# Reshaping a minibinder against an Acinetobacter Fis-family regulator

The target was a Fis-family transcriptional regulator from Acinetobacter, or possibly one domain of it: MLREDDIEQAIKEGKTKNLIEHLEDIIAQKALVITNGNMTRAAELISLNRGTLAKRNKRFLQKRAAG

The starting design was a 90-residue minibinder: DPEEETEAERAFKEEIFQQIKLILLAFGRQGGMDEAEYDRLVEEAARNPDDPEAVFEILRRYLPGIDPESLRHLASLLLRLLRYEREERD

Structure prediction before any mutation:
């Protein structure tokens, strides 16, 4: 999850969209870990559309490959 | 089905709840909102749990110094928070 000082720094810099997108990626990844990769269950757990969850997971995996 | 949730799933939902709260309070401090105003914000939003525009307007009133794009993201997060809190009402 996000640290409080990271939250405050992002708000100070006006990077709120990036902060929220990062939080959403973390939430999606943890939901998939907790549900053992069950996309449908993870989407239900976090009240998110399954297609949206799949897109965020794909984007997260692409970021890791680039880094 | 909430009745089939594991303890790990419940703890994870609580982590999400706390994260959304931290973000809202951090924004509130920049806009001069105190914890009592945060409680009223959440109470007003809870009356409109399926209405994103109503939640956006509530946030705009309580956080007038925050840009509209950020308010829309916060509204989305707050709606998800409200759905989690419904499971605690009895």
């Amino acid at each position: 999850m996000l640290r409080e000082d990271d939250i405050e720094q992002a708000i100070k810099e006006g990077k709120t969209k990036n902060l929220i997108e990062h939080l959403e990626d973390i939430i999606a990844q943890k939901a998939l870990v907790i549900t053992n990769g069950n996309m449908t269950r993870a989407a239900e757990l976090i009240s998110l559309n399954r297609g949206t969850l799949a897109k965020r997971n794909k984007r997260f995996l692409q970021k890791r490959a680039a880094g | 089905d909430p009745e089939e949730e594991t303890e790990a799933e419940r703890a994870f939902k609580e982590e999400i709840f706390q994260q959304i709260k931290l973000i809202l309070l951090a924004f509130g401090r920049q806009g001069g909102m105190d914890e009592a105003e945060y409680d009223r914000l959440v109470e007003e939003a809870a009356r409109n749990p399926d209405d994103p525009e109503a939640v956006f307007e509530i946030l705009r009133r309580y956080l007038p110094g925050i840009d509209p794009e950020s308010l829309r993201h916060l509204a989305s997060l707050l709606l998800r928070l409200l759905r989690y809190e419904r499971e605690e009402r009895d």

The site was largely helical, with a hydrophobic surface running from target I7, I11 and I20, through L23 and I27, to I34, L45 and I46. Charged target residues such as E8, E24 and R41 bordered it. Binder helix 1 lay along this surface, while helix 4 covered the region around target I20 and E24.

All structures and outcomes here were computed, and none has been tested experimentally. Each mutant was built on the best design so far, called the baseline, and compared with it. Its swaps were carried forward only if it became the new baseline.

## Helix 1 and its neighbours

The mutant carrying F12Q, Q19V and R29Y scored far below the starting design. In the baseline, binder F12 had nestled among target I27, A31, I34, L45 and I46. Binder Q19 had hydrogen-bonded to the backbone of target L2, and binder R29 had paired with target E4 and E8. Each swap removed the chemistry behind those contacts, but the mutant could not be placed reliably on the target, and no single swap could be blamed.

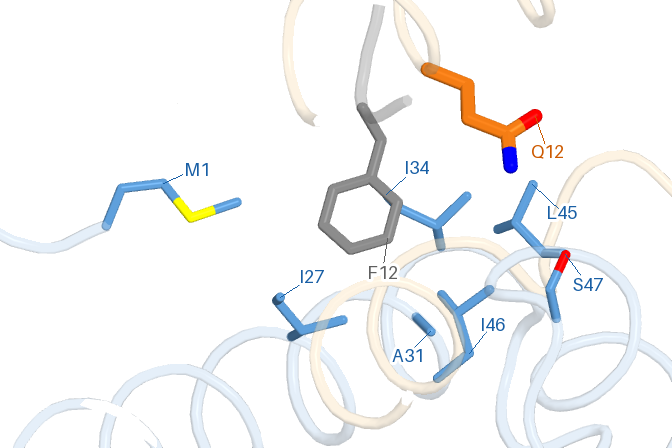
F12Q near target I27, A31, I34, L45 and I46, with the mutant laid onto the earlier pose, the old side chain gray, the new one orange and target residues blue. Each close-up shows one of several predicted models, with close polar atoms joined by dashes; a bond that most other predictions lack is treated as absent in the text.

With I16T, R29D and L74V, predicted affinity decreased sharply. Binder I16 had rested on target I27, whereas L74 on helix 4 had only grazed target I20. No dependable pose emerged. Threonine may have been too polar for its setting, and aspartate at binder position 29 may have repelled the target glutamates that arginine had attracted.

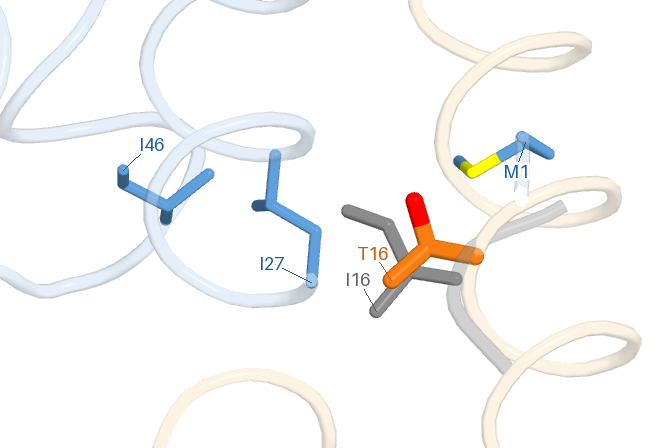
I16T beside target M1, I27 and I46.

Combining F12L and Q30S left the ranking about unchanged, and the baseline stayed. Binder L12 kept contact with target K30, A31 and I34 but reached less of the patch than phenylalanine, while binder S30 nearly let go of target I11. Binder I16 picked up target I46, which may have helped a smaller hydrophobic residue suffice at position 12.

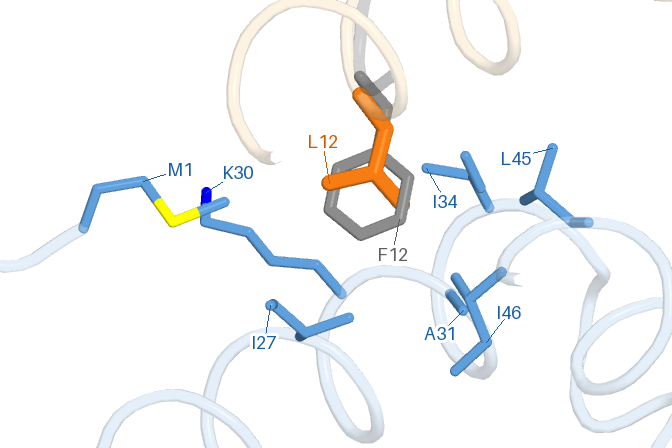
F12L among target I27, K30, A31, I34, L45 and I46.

The pair K13E and F27V ranked lower than the baseline. Binder E13 still lay against target L45, but binder V27 held only target I11, losing T16. Binder R80 also lost its hydrogen bond to the backbone of target I46. Valine's shorter reach was a plausible cost, though the charge reversal could have contributed.

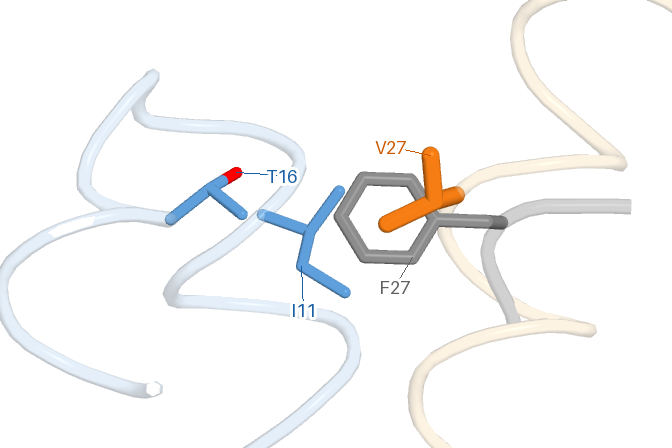
F27V with target I11 and T16.

E9L and Q19L together were predicted to diminish binding greatly. Binder E9 had formed a salt bridge with target R41, and binder Q19 had bonded to the backbone of target L2. A leucine side chain can do neither. That suggested a need for at least one of these polar links, although the mutant's placement was too uncertain to inspect.

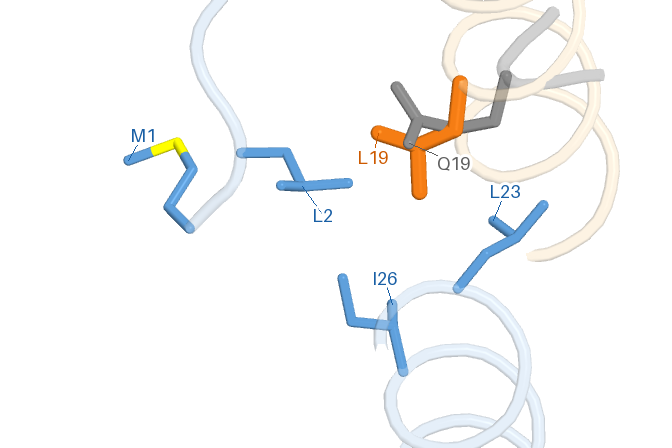
Q19L near target M1, L2, L23 and I26.

## The edges of the site

The mutant with E5R and R83L scored about level with the baseline and was not kept. Both original residues had been marginal: binder E5, in a loop, brushed target R41 and L45, and binder R83 brushed target S47. The new R5 sat near the like charge of target R41, and binder R80 lost its polar links to target E24 and I46. The contacts did not explain why these changes cost so little.

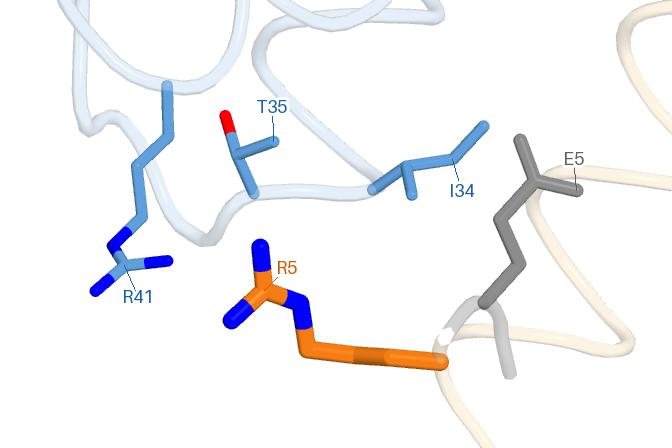
E5R near target I34, T35 and R41, with the old binder laid onto the new pose.

With L22I and F27Y, the modelled interface improved, and this mutant became the baseline. Binder Y27 preserved the ring's packing against target I11 and T16 and added a hydrogen bond to T16. Tyrosine plausibly suited a spot where a hydrophobic side chain adjoined a hydroxyl. Binder I22 also settled against target E4, where leucine had only skimmed target I7, so either swap could have supplied the gain.

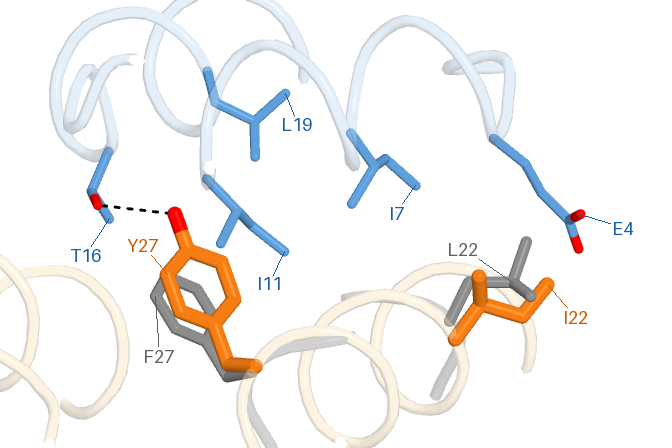
F27Y and L22I with target E4, I7, I11, T16 and L19.

P2D, E15K and E87N decreased predicted affinity. Binder position 2 lost a faint contact with target R41, binder K15 still lay on target M1, and binder N87 remained at the fringe of target S47. These small differences offered no clear explanation.

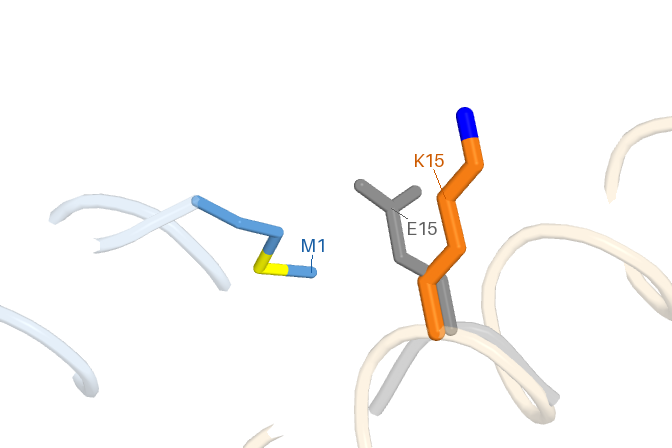
E15K next to target M1.

A mutant combining Y27I, H73R and E85R ranked about even with the baseline, which was retained. Binder I27 kept target I11 but lost both packing and hydrogen bonding to T16. Binder R73 stayed on target I20 and gained a salt bridge with target E24, though it approached target R59 and binder R80 lost its own bridge to E24. Binder position 85 made no lasting contact. Gains and losses may have cancelled.

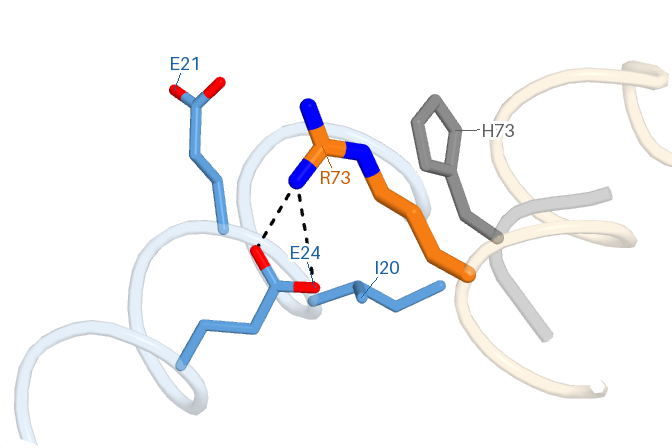
H73R near target I20, E21 and E24, with the old binder laid onto the new pose.

## Polar side chains along helix 1

After E9D and R29F, the modelled interface deteriorated severely. In the baseline, binder E9 and R29 had formed salt bridges with target R41 and E8, at opposite ends of helix 1. Aspartate kept the charge with less reach, and phenylalanine had no charge at all. Both bridges may have suffered, but there was no trustworthy pose to confirm it.

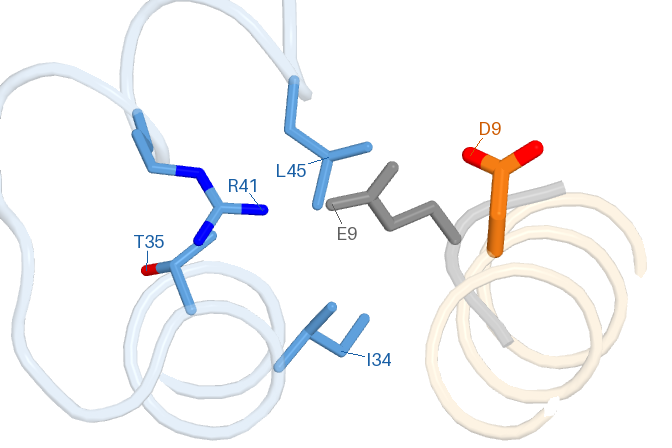
E9D with target I34, T35, R41 and L45.

Q19L paired with L79R ranked far lower than the baseline. Again the binding arrangement was unresolved. Binder L79 had made no regular contact, so suspicion fell on losing the bond from binder Q19 to the backbone of target L2. Every mutant that made position 19 hydrophobic had fared very badly, although here the new arginine could also have disturbed the binder's own fold.

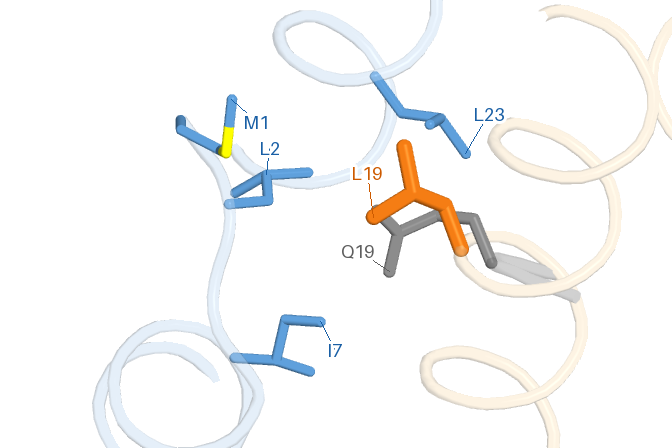
Q19L among target M1, L2, I7 and L23.

## Around target I46 and the adjoining loop

K13R, I23V and R80M were predicted to boost binding greatly, and all three entered the baseline. Where binder K13 had simply leaned on target L45, R13 hydrogen-bonded to that residue's backbone and to target S47. Binder M80 gave up arginine's polar links to target E24 and I46, packed against target I46 and L48, and removed a positive charge from beside target R56. Binder V23 kept the contact with target I7.

Arginine's hydrogen-bond donors seemed to suit the exposed oxygens near position 13, and methionine the hydrophobic side chains near position 80. Their contributions were not separated.

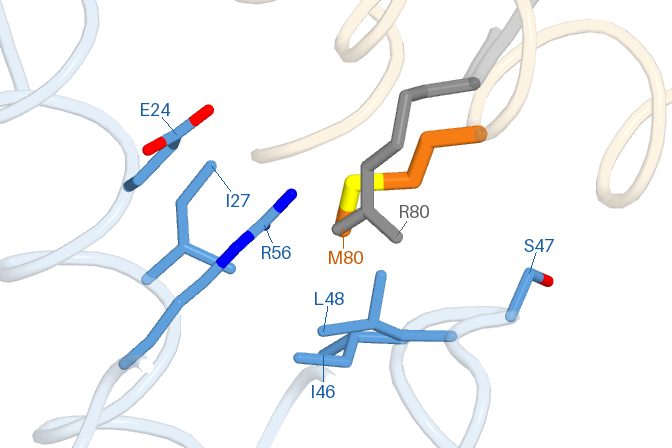
R80M with target E24, I27, I46, S47, L48 and R56.

The mutant with E7P and I16V scored above the baseline and replaced it. Binder V16 kept target M1 and I27 but released I46, while binder F12 regained a contact with target I34 that had lapsed in the previous step. Binder position 7 stayed clear of the target. The smaller valine, or a proline near the start of helix 1, may have let the helix seat differently.

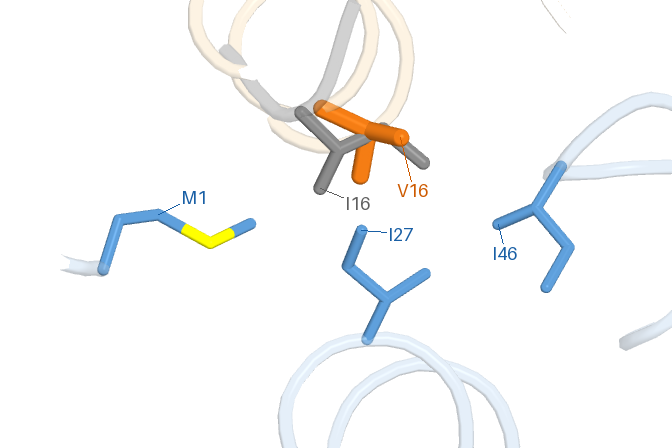
I16V beside target M1, I27 and I46.

S76I, R83V and Y84H, all on helix 4, decreased predicted affinity steeply. Binder S76 had hydrogen-bonded to target E24 and R56, whereas I76 only brushed target L48 and R56. Binder positions 83 and 84 kept similar contacts with target S47, but binder R13 lost its bonds to target S47 and the E44 backbone. A branched hydrophobic residue beside charged groups may have unsettled the wider interface, though the other swaps could not be cleared.

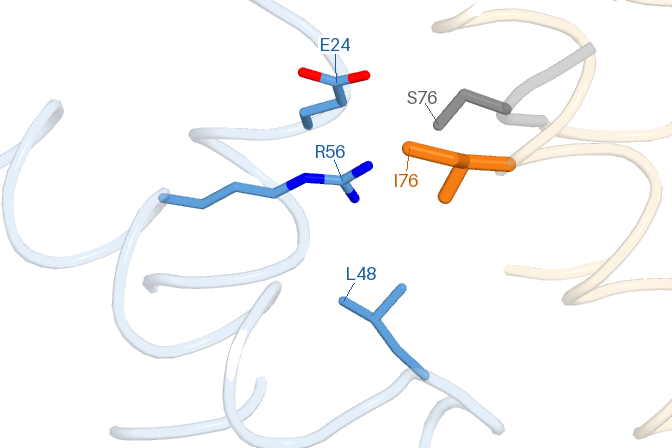
S76I near target E24, L48 and R56.

## Across both binding helices

With F12V and H73R, the modelled interface deteriorated. Binder V12 touched target K30 and I34 but no longer A31, L45 or I46. Binder R73 bridged to target E24 while sitting near the positive target K17 and R59, and binder R13 lost its hydrogen bonds. Since H73R and a leucine at position 12 had each appeared in a neutral mutant, valine may have been too small or too poor a helix former, although the baselines differed.

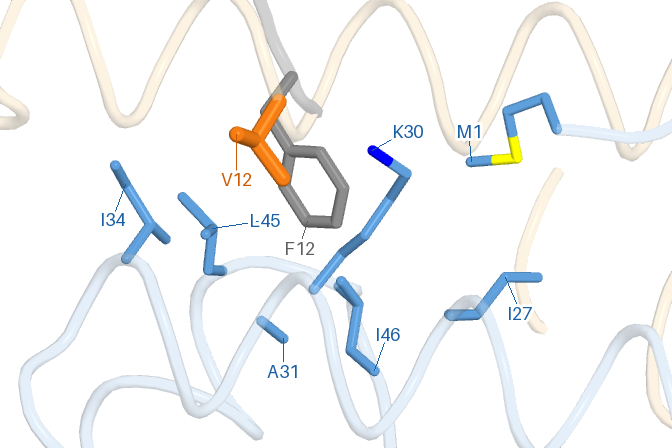
F12V among target I27, K30, A31, I34, L45 and I46.

D1S, Q30H and S76N increased predicted affinity and were carried into the baseline. Binder position 1 remained away from the target, and binder H30 lay on target I11 as glutamine had. Binder N76 lost serine's hydrogen bonds and only grazed target E24 and R56. The contacts did not account for the gain, but they suggested that those bonds were dispensable and that their loss alone had not sunk the S76I mutant.

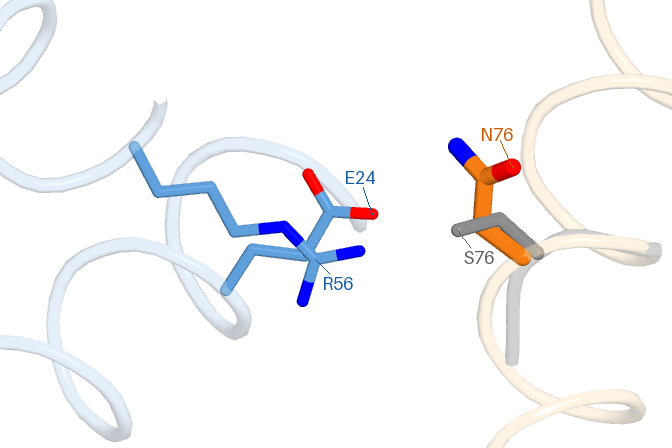
S76N with target E24 and R56.

Y27L together with H73R scored far below the baseline. Binder L27 still packed against target I11 and T16, but lost target L19 and the hydrogen bond to T16. Binder R73 again paired with target E24 near target R59, and binder R13 lost its bonds to target E44 and S47. The similar mutant containing Y27I and H73R had been neutral, so the cost probably depended on the exact side chain or on the surrounding design.

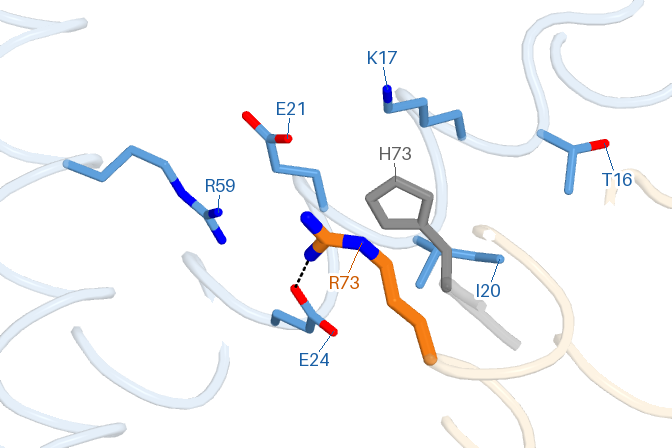
H73R near target K17, I20, E21, E24 and R59.

The swaps A8P and R13H were predicted to diminish binding by a wide margin. Binder H13 kept its packing and backbone hydrogen bond with target L45 but did not reach target E44 or S47. Binder P8, like alanine, merely skimmed target I34. Histidine's shorter reach was one plausible cause, and distortion of helix 1 by a second consecutive proline was another.

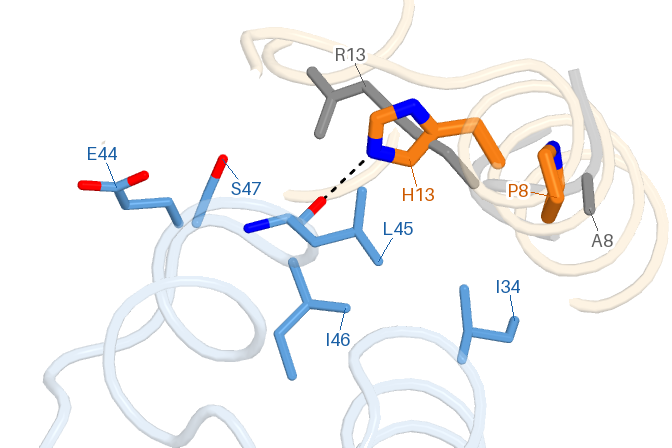
R13H and A8P with target I34, E44, L45, I46 and S47.

## The whole interface

The best design carried D1S, E7P, K13R, I16V, L22I, I23V, F27Y, Q30H, S76N and R80M. It ranked far higher than the start, and its interface was predicted with confidence.

Its sequence was: SPEEETPAERAFREEVFQQIKIVLLAYGRHGGMDEAEYDRLVEEAARNPDDPEAVFEILRRYLPGIDPESLRHLANLLLMLLRYEREERD

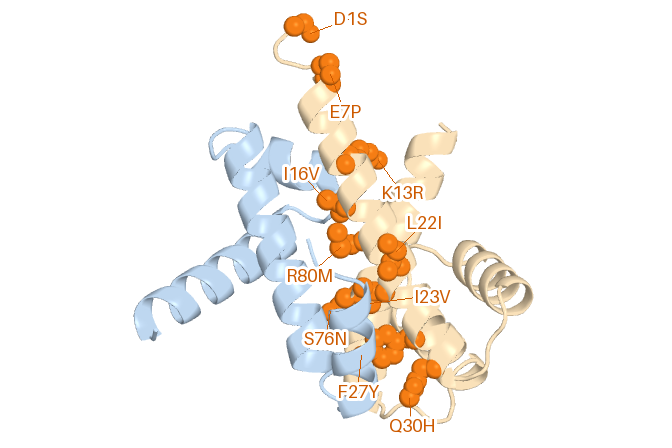
The final complex, with the target pale blue, the binder pale orange and side chains that differ from the start as orange spheres.

Because every mutant combined swaps, the preferences at single positions remained inferences. Along helix 1, the predictions favored a large hydrophobic residue at binder position 12 for the patch around target A31, I34 and I46, with valine sufficient at binder positions 16 and 23. Polar links framed this packing: binder E9 to target R41, binder R13 to target E44, L45 and S47, binder Q19 to the target L2 backbone, binder Y27 to target T16, and binder R29 to target E8. On helix 4, they favored H73 and L77 over target I20, a small polar residue at binder position 76, and an uncharged M80 against target I46 and L48.

The predictions generally went against mutants that made binder position 12 or 16 polar, cut position 12 down to valine, made position 19 or 76 hydrophobic, or replaced E9, R13 or R29. Aliphatic residues at binder position 27 and arginine at 73 never appeared in an improved mutant, even though that arginine added a salt bridge each time.